Side-chain swaps in a minibinder against a CheW-like domain-containing protein

The target is a CheW-like domain-containing protein from Paracoccaceae.

Target sequence: MTLAASHQIVITFSIGPQRLAIPATDLREIIDPLPTTRVPGAGDFAPWVVNVRGAVLPLGDLRLPLGINDPNPAERPEDARRFLVLEAVIGGEPTTVAVMADIVHEVATIPSTSIEPLPATSMWPSEFVEGLFKGPEGEFVLIPDLSAIFSAMAQRAAVA

Starting binder sequence: NLEELMIAEYRLILRTMALGVAVKEARKAGSSELPRLKRMHARAYREYRYWNRKFKKEWAAQQ

Predicted complex (target, then binder):
Amino acid sequence: MTLAASHQIVITFSIGPQRLAIPATDLREIIDPLPTTRVPGAGDFAPWVVNVRGAVLPLGDLRLPLGINDPNPAERPEDARRFLVLEAVIGGEPTTVAVMADIVHEVATIPSTSIEPLPATSMWPSEFVEGLFKGPEGEFVLIPDLSAIFSAMAQRAAVA
Amino acid sequence: NLEELMIAEYRLILRTMALGVAVKEARKAGSSELPRLKRMHARAYREYRYWNRKFKKEWAAQQ
Repeated sequence: MTLAASHQIVITFSIGPQRLAIPATDLREIIDPLPTTRVPGAGDFAPWVVNVRGAVLPLGDLRLPLGINDPNPAERPEDARRFLVLEAVIGGEPTTVAVMADIVHEVATIPSTSIEPLPATSMWPSEFVEGLFKGPEGEFVLIPDLSAIFSAMAQRAAVA
Repeated sequence: NLEELMIAEYRLILRTMALGVAVKEARKAGSSELPRLKRMHARAYREYRYWNRKFKKEWAAQQ
């Protein structure tokens, strides 16, 4: 008899001062930043596209949908920046997207029970956050809902 | 040029995503629009594939 698995394996990264985590199973690769192309009329959430070895991927900056403010961007080492190539389910279909990260930290195993809903007092938009947990120093680590974020981006672009 | 092809393909990625969301919502709601939305989604996906193949051919030629 197998006991139900109660842990999640995540990759942690930061955008500005905010730590984030995504399931490791959603991560396809971590790459150095590549040249980006701004797409006129693509909206605010993912106005760029990137060519990853012949694959054209939407490139998202999660600052805007998550309301992340970074008052000291010059303090972050530019050479720590990475693109995370991820799978997200959008409209029921697995879709490959890319996300900017100011720094990638590590793979961590966390108890599933440590993942909590967004507190009522939070500044983060609940429609774009799947949950959160506390890191070892008490900091909040946010689990973004990439499917909701990219779905909202696609719907906003279609209206235009 | 490659940038123009990337922009064209990306717009079709967005359109295909938006139609996929519309299909999912119509299925959940039991909407009579579901067959029409599925056809629109399939057409958008075929157009995306055409431009994706065109981009990959041009990109490979410049490597």

All structures and outcomes here are computed predictions, not laboratory measurements.

1. The binder's Glu3Gly swap is predicted to compromise affinity for the target. Glu3, early in helix 1, only grazes target Thr37, and glycine makes no lasting contact. With so little contact at stake, the cost may come from glycine's tendency to loosen a helix. The starting design remains the running best.

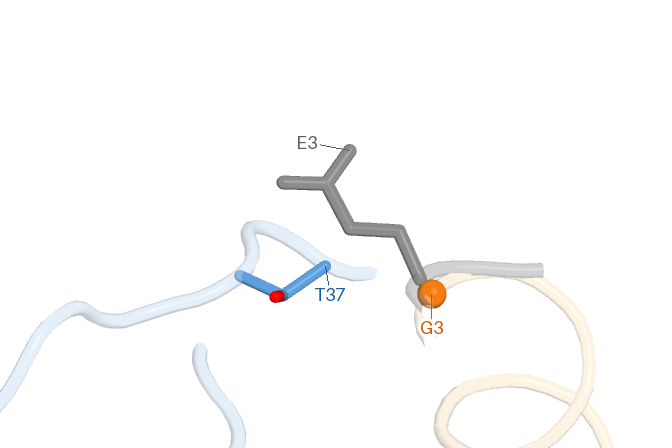
Glu3Gly beside target Thr37, with the old side chain gray, the new one orange and target residues blue. Throughout, dashed lines are the polar contacts of just the one model drawn; some don't hold up in repeat predictions, and the text doesn't count them.

2. Predicted binding with Lys24Tyr and Tyr45Lys improves. In helix 1, Tyr24 covers target Gly91 and Gly92, where lysine met only Gly91; a flat ring plausibly suits this exposed loop backbone. In helix 2, Lys45 brushes the oppositely charged target Glu93, whereas tyrosine had no stable partner. Either swap could be responsible, and both are carried forward.

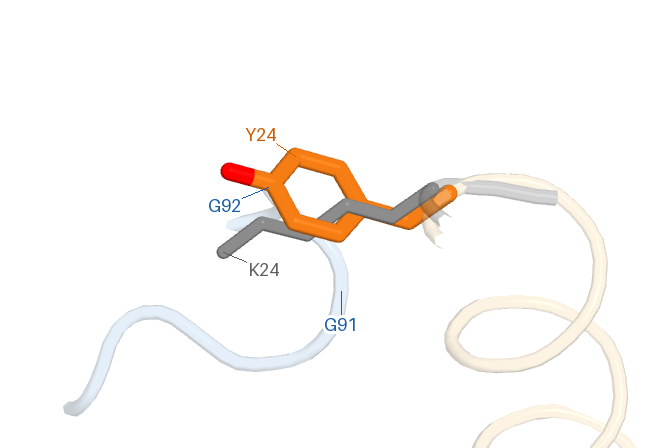
Lys24Tyr beside target Gly91 and Gly92.

3. Met6His with Trp59Ser in the binder is expected to lower affinity sharply. Met6 in helix 1 lies against target Thr37, Val49, Asn51 and Val56, and Trp59 in helix 2 against target Asn51, Arg53 and Gly54. The variant cannot be placed reliably on the target, so lost packing is only a likely explanation.

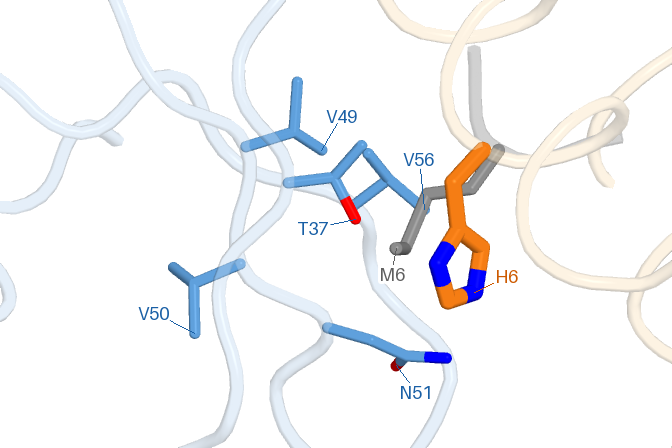
Met6His with target Thr37, Val49, Val50, Asn51 and Val56.

4. Applied to the running best, Ile13Val strongly disfavors predicted binding. Isoleucine in helix 1 spans target strand residues Val56 and Pro58, while valine, one carbon smaller, reaches only Pro58. Binder Lys56 also loses its hydrogen bond to the backbone of target Gly54. The fit seems to need isoleucine's reach.

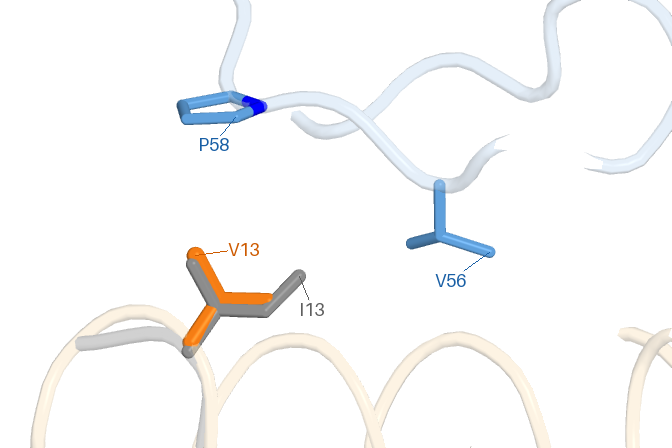
Ile13Val against target Val56 and Pro58.

5. The Glu9Leu and Met17Leu swaps together spare predicted affinity. Binder position 9 touches target Val56 either way. Leu17, mid-helix 1, keeps target Ile90 but trades Phe150, Met153 and Ala154 for Thr95. The swaps may each be neutral or may offset one another, and the running best is unchanged.

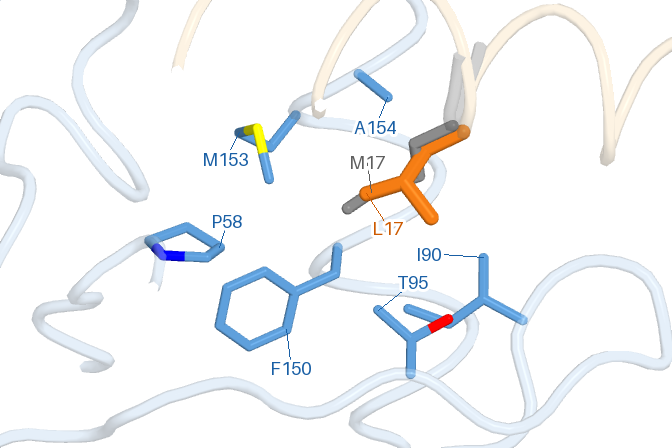
Met17Leu among target Ile90, Thr95, Phe150, Met153 and Ala154.

6. Modelled binding with Leu14Glu and Phe55Leu worsens greatly. Glu14 in helix 1 keeps target Ala157 but loses Met153, while Leu55 in helix 2 keeps target Val56 but loses Asn51 and Gly54. Both a charge on a nonpolar surface and the removal of a broad ring could contribute.

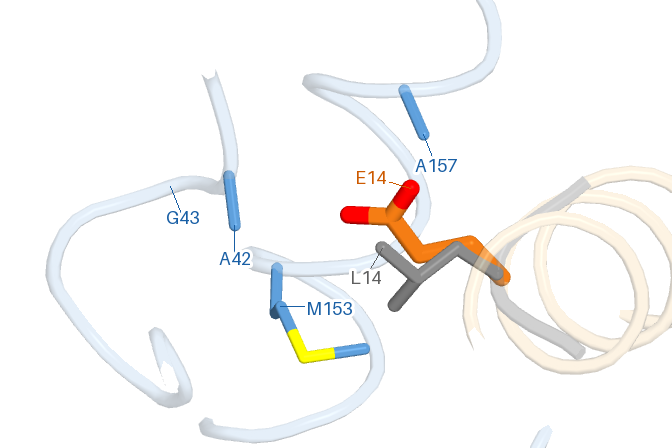
Leu14Glu near target Ala42, Gly43, Met153 and Ala157.

7. Tyr10Gly in the binder is expected to raise affinity. The helix 1 tyrosine rests on target Val39, Val49 and Pro58 and hydrogen-bonds to the backbone of target Ala46; glycine merely skims the two valines. Binder Leu14 now reaches target Val39, so removing the ring may let the helix settle more comfortably despite the lost contacts. Gly10 joins the running best.

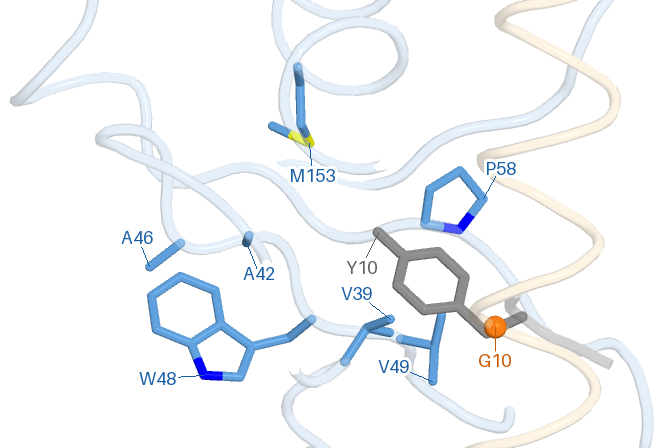
Tyr10Gly with target Val39, Ala46, Val49 and Pro58.

8. Applied to the running best, Leu14Met is predicted to be binding-neutral. Methionine retains target Pro47, Ala154 and Ala157, exchanging Val39 for Pro58 and Met153. The site appears to accept another hydrophobic shape without rewarding it, and leucine stays.

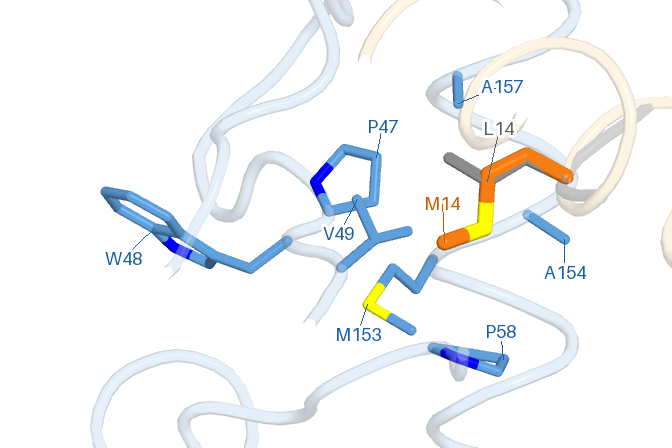
Leu14Met among target Pro47, Pro58, Met153, Ala154 and Ala157.

9. The Leu14Met and Trp59Leu pair compromises predicted affinity. Met14 again meets target Pro47, Pro58, Ala154 and Ala157. Trp59 lies on target Arg53 and Gly54, whereas leucine only brushes Asn51 and Gly54. Since Leu14Met alone is neutral, the missing tryptophan is the likelier cause.

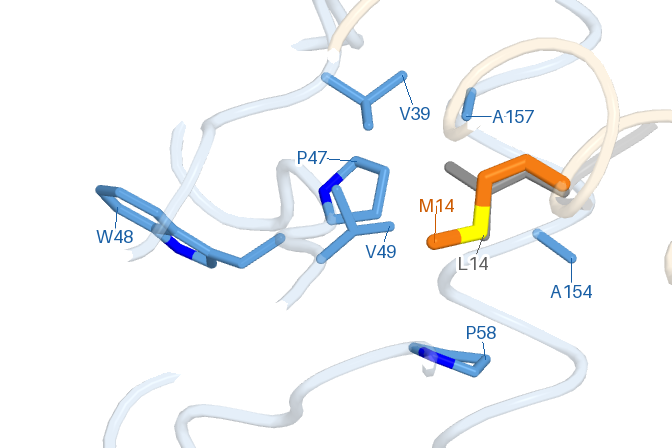
Leu14Met with target Val39, Pro47, Pro58, Ala154 and Ala157.

10. Computed binding with Met6Leu and Gly10Val worsens greatly. Leu6 holds target Val49 and Val56 but gives up Thr37, Val50 and Asn51. Val10 presses on target Val49, and binder Leu14 loses target Val39. Shorter reach at position 6, crowding at position 10, or both may be responsible.

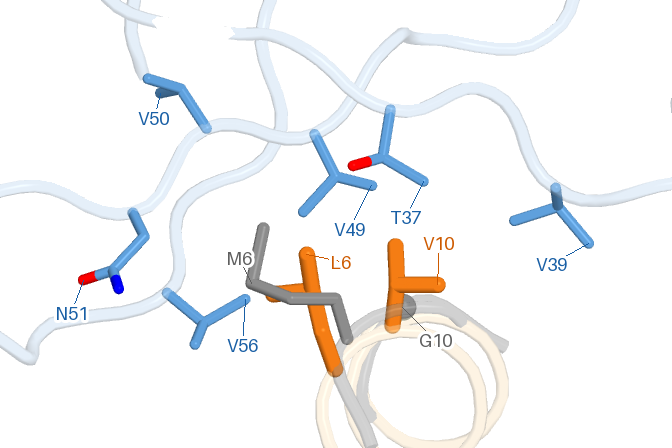
Met6Leu and Gly10Val with target Thr37, Val39, Val49, Asn51 and Val56.

11. Met6Val with Ala18Ile is expected to lower affinity. Val6 retains only target Thr37, losing all of methionine's strand contacts. Further along helix 1, Ile18 adds target Ala158 to Ala154 and Gln155. The lost strand packing seems the likelier cause, although neither swap is isolated.

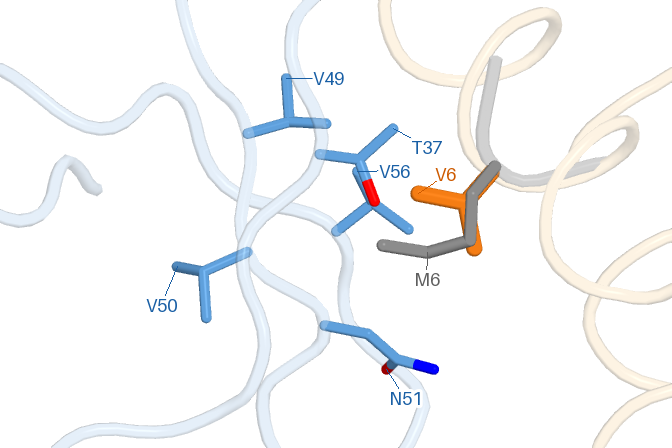
Met6Val with target Thr37, Val49, Val50, Asn51 and Val56.

12. Applied to the running best, Trp59Ser disfavors predicted binding. Serine loses the contacts with target Arg53 and Gly54, and binder Phe55 also leaves Gly54. A small polar side chain probably cannot replace the broad face that tryptophan lays over this loop.

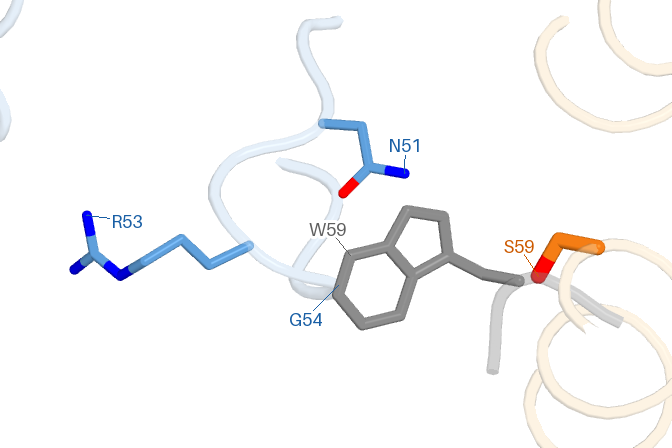
Trp59Ser near target Asn51, Arg53 and Gly54.

13. The Met6Trp and Leu14Ile swaps severely compromise predicted affinity. Trp6 keeps all of methionine's partners and adds target Pro35 and Thr36. Ile14 keeps target Val39 and Pro47 but loses Ala154 and Ala157. Touching more residues need not mean fitting better, and the bulky ring may disturb how helix 1 sits.

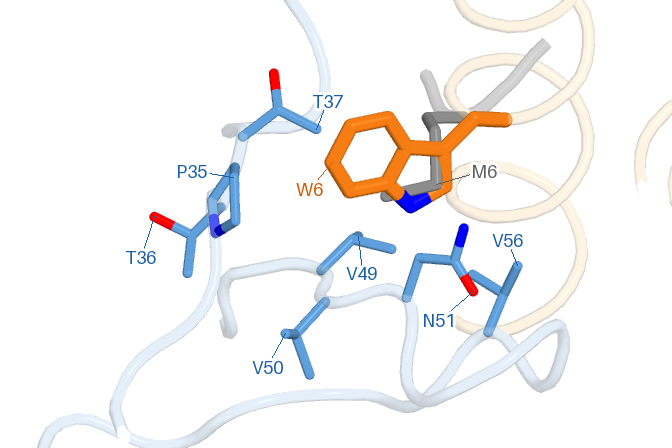
Met6Trp with target Pro35, Thr36, Thr37, Val49, Asn51 and Val56.

14. Predicted binding with Leu14Ile and Trp59His holds. Ile14 retains target Pro47 and Ala154, and His59 stays on target Gly54 while losing Arg53. A smaller flat ring may therefore suffice at this loop. The tolerance of isoleucine here also points to Met6Trp as the main liability in variant 13. Neither swap is kept.

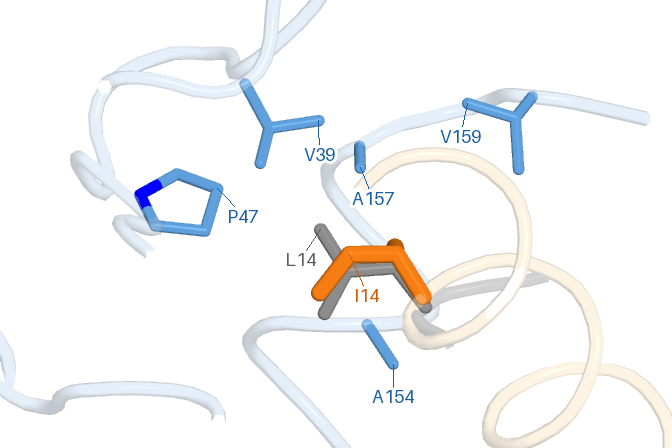
Leu14Ile among target Val39, Pro47, Ala154 and Ala157.

15. Val21Met with Phe55Leu is expected to lower affinity sharply. Met21 in helix 1 keeps target Ser151 and adds Ile90, while Leu55 again loses target Asn51 and Gly54. Variant 6 shares both Phe55Leu and the large decline, which suggests that the ring matters without proving it.

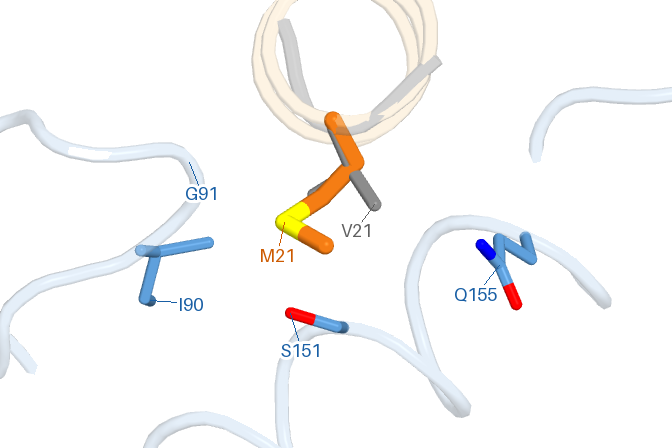
Val21Met near target Ile90, Gly91, Ser151 and Gln155.

16. Applied to the running best, Gly10Lys strongly disfavors predicted binding. Glycine sits just within reach of target Val39 and Val49, and a long, charged side chain probably fits poorly between those nonpolar groups. The modelled complex is too uncertain to assign contacts to lysine.

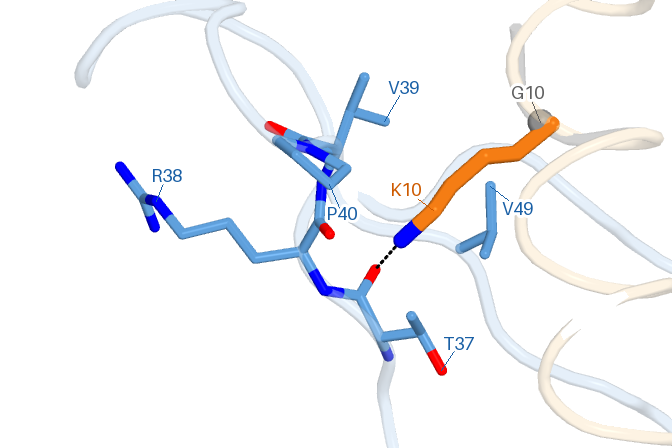
Gly10Lys with target Thr37, Arg38, Val39, Pro40 and Val49.

17. The Trp59Leu swap alone severely compromises predicted affinity. Packing against target Arg53 and Gly54 gives way to glancing contact with Asn51 and Gly54, consistent with a preference for a ring. The contacts do not explain why the loss exceeds that with serine, or with Leu14Met alongside.

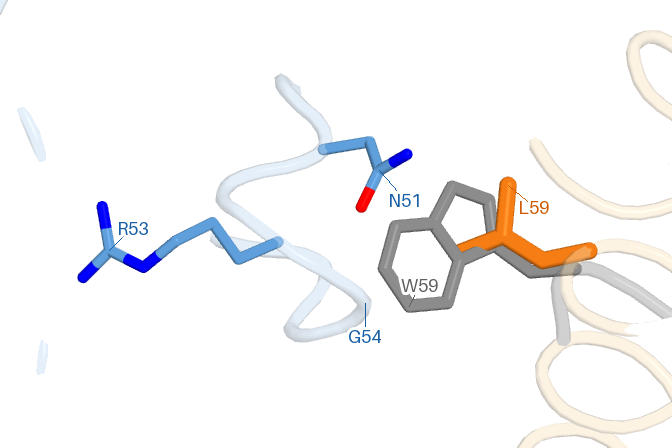
Trp59Leu near target Asn51, Arg53 and Gly54.

18. Modelled binding with Glu9Gln and Leu14Glu worsens. Gln9 preserves the contact with target Val56, but Glu14 loses target Pro47 and only grazes leucine's other partners. As in variant 6, a carboxylate appears ill-suited to this nonpolar patch, though it is never tested alone.

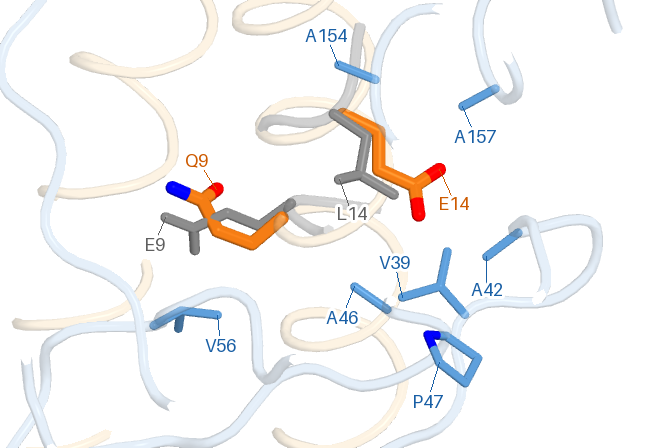
Leu14Glu and Glu9Gln with target Val39, Pro47, Val56, Ala154 and Ala157.

19. Ala8Ile with Glu9Leu is expected to raise affinity. Neither residue at binder position 8 makes lasting target contact, and Leu9 meets target Val56 as glutamate did. Leucine is a more natural partner for valine, but Glu9Leu also occurs in the neutral variant 5, and the contacts cannot apportion the gain. Both helix 1 swaps are kept.

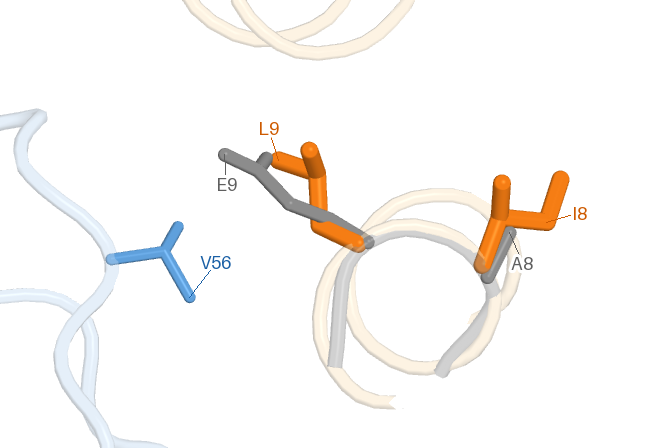
Glu9Leu and Ala8Ile with target Val56.

The best design overall carries Ala8Ile, Glu9Leu, Tyr10Gly, Lys24Tyr and Tyr45Lys, and its predicted binding is far better than that of the start.

Final binder sequence: NLEELMIILGRLILRTMALGVAVYEARKAGSSELPRLKRMHARAKREYRYWNRKFKKEWAAQQ

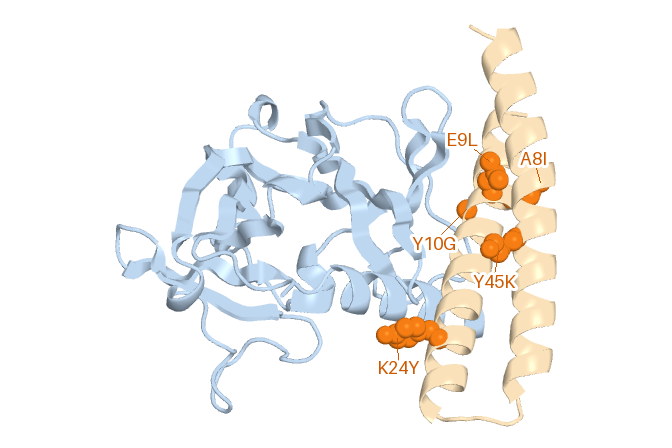
The final complex, with the target pale blue, the binder pale orange and side chains that differ from the start as orange spheres.

The predictions favor a closely fitted hydrophobic face on binder helix 1. Flexible Met6 spans target Thr37, Val49 to Asn51, and Val56, while Ile13 bridges target Val56 and Pro58. Binder position 14 suits leucine or a similar nonpolar residue between target Pro47 and Ala154, and binder Met17 links target Ile90 to Phe150 and Ala154. Glycine fares best of the residues tried at binder position 10. Leu9 on target Val56 and Tyr24 on target Gly91 and Gly92 are favored in company with Ile8 and Lys45, respectively.

On binder helix 2, the predictions favor flat rings over the target's Asn51 to Val56 segment: phenylalanine at 55 and tryptophan, or possibly histidine, at 59. They argue against replacing binder Met6, shortening Ile13, or placing glycine at 3, bulk or charge at 10, glutamate at 14, and leucine at either ring position.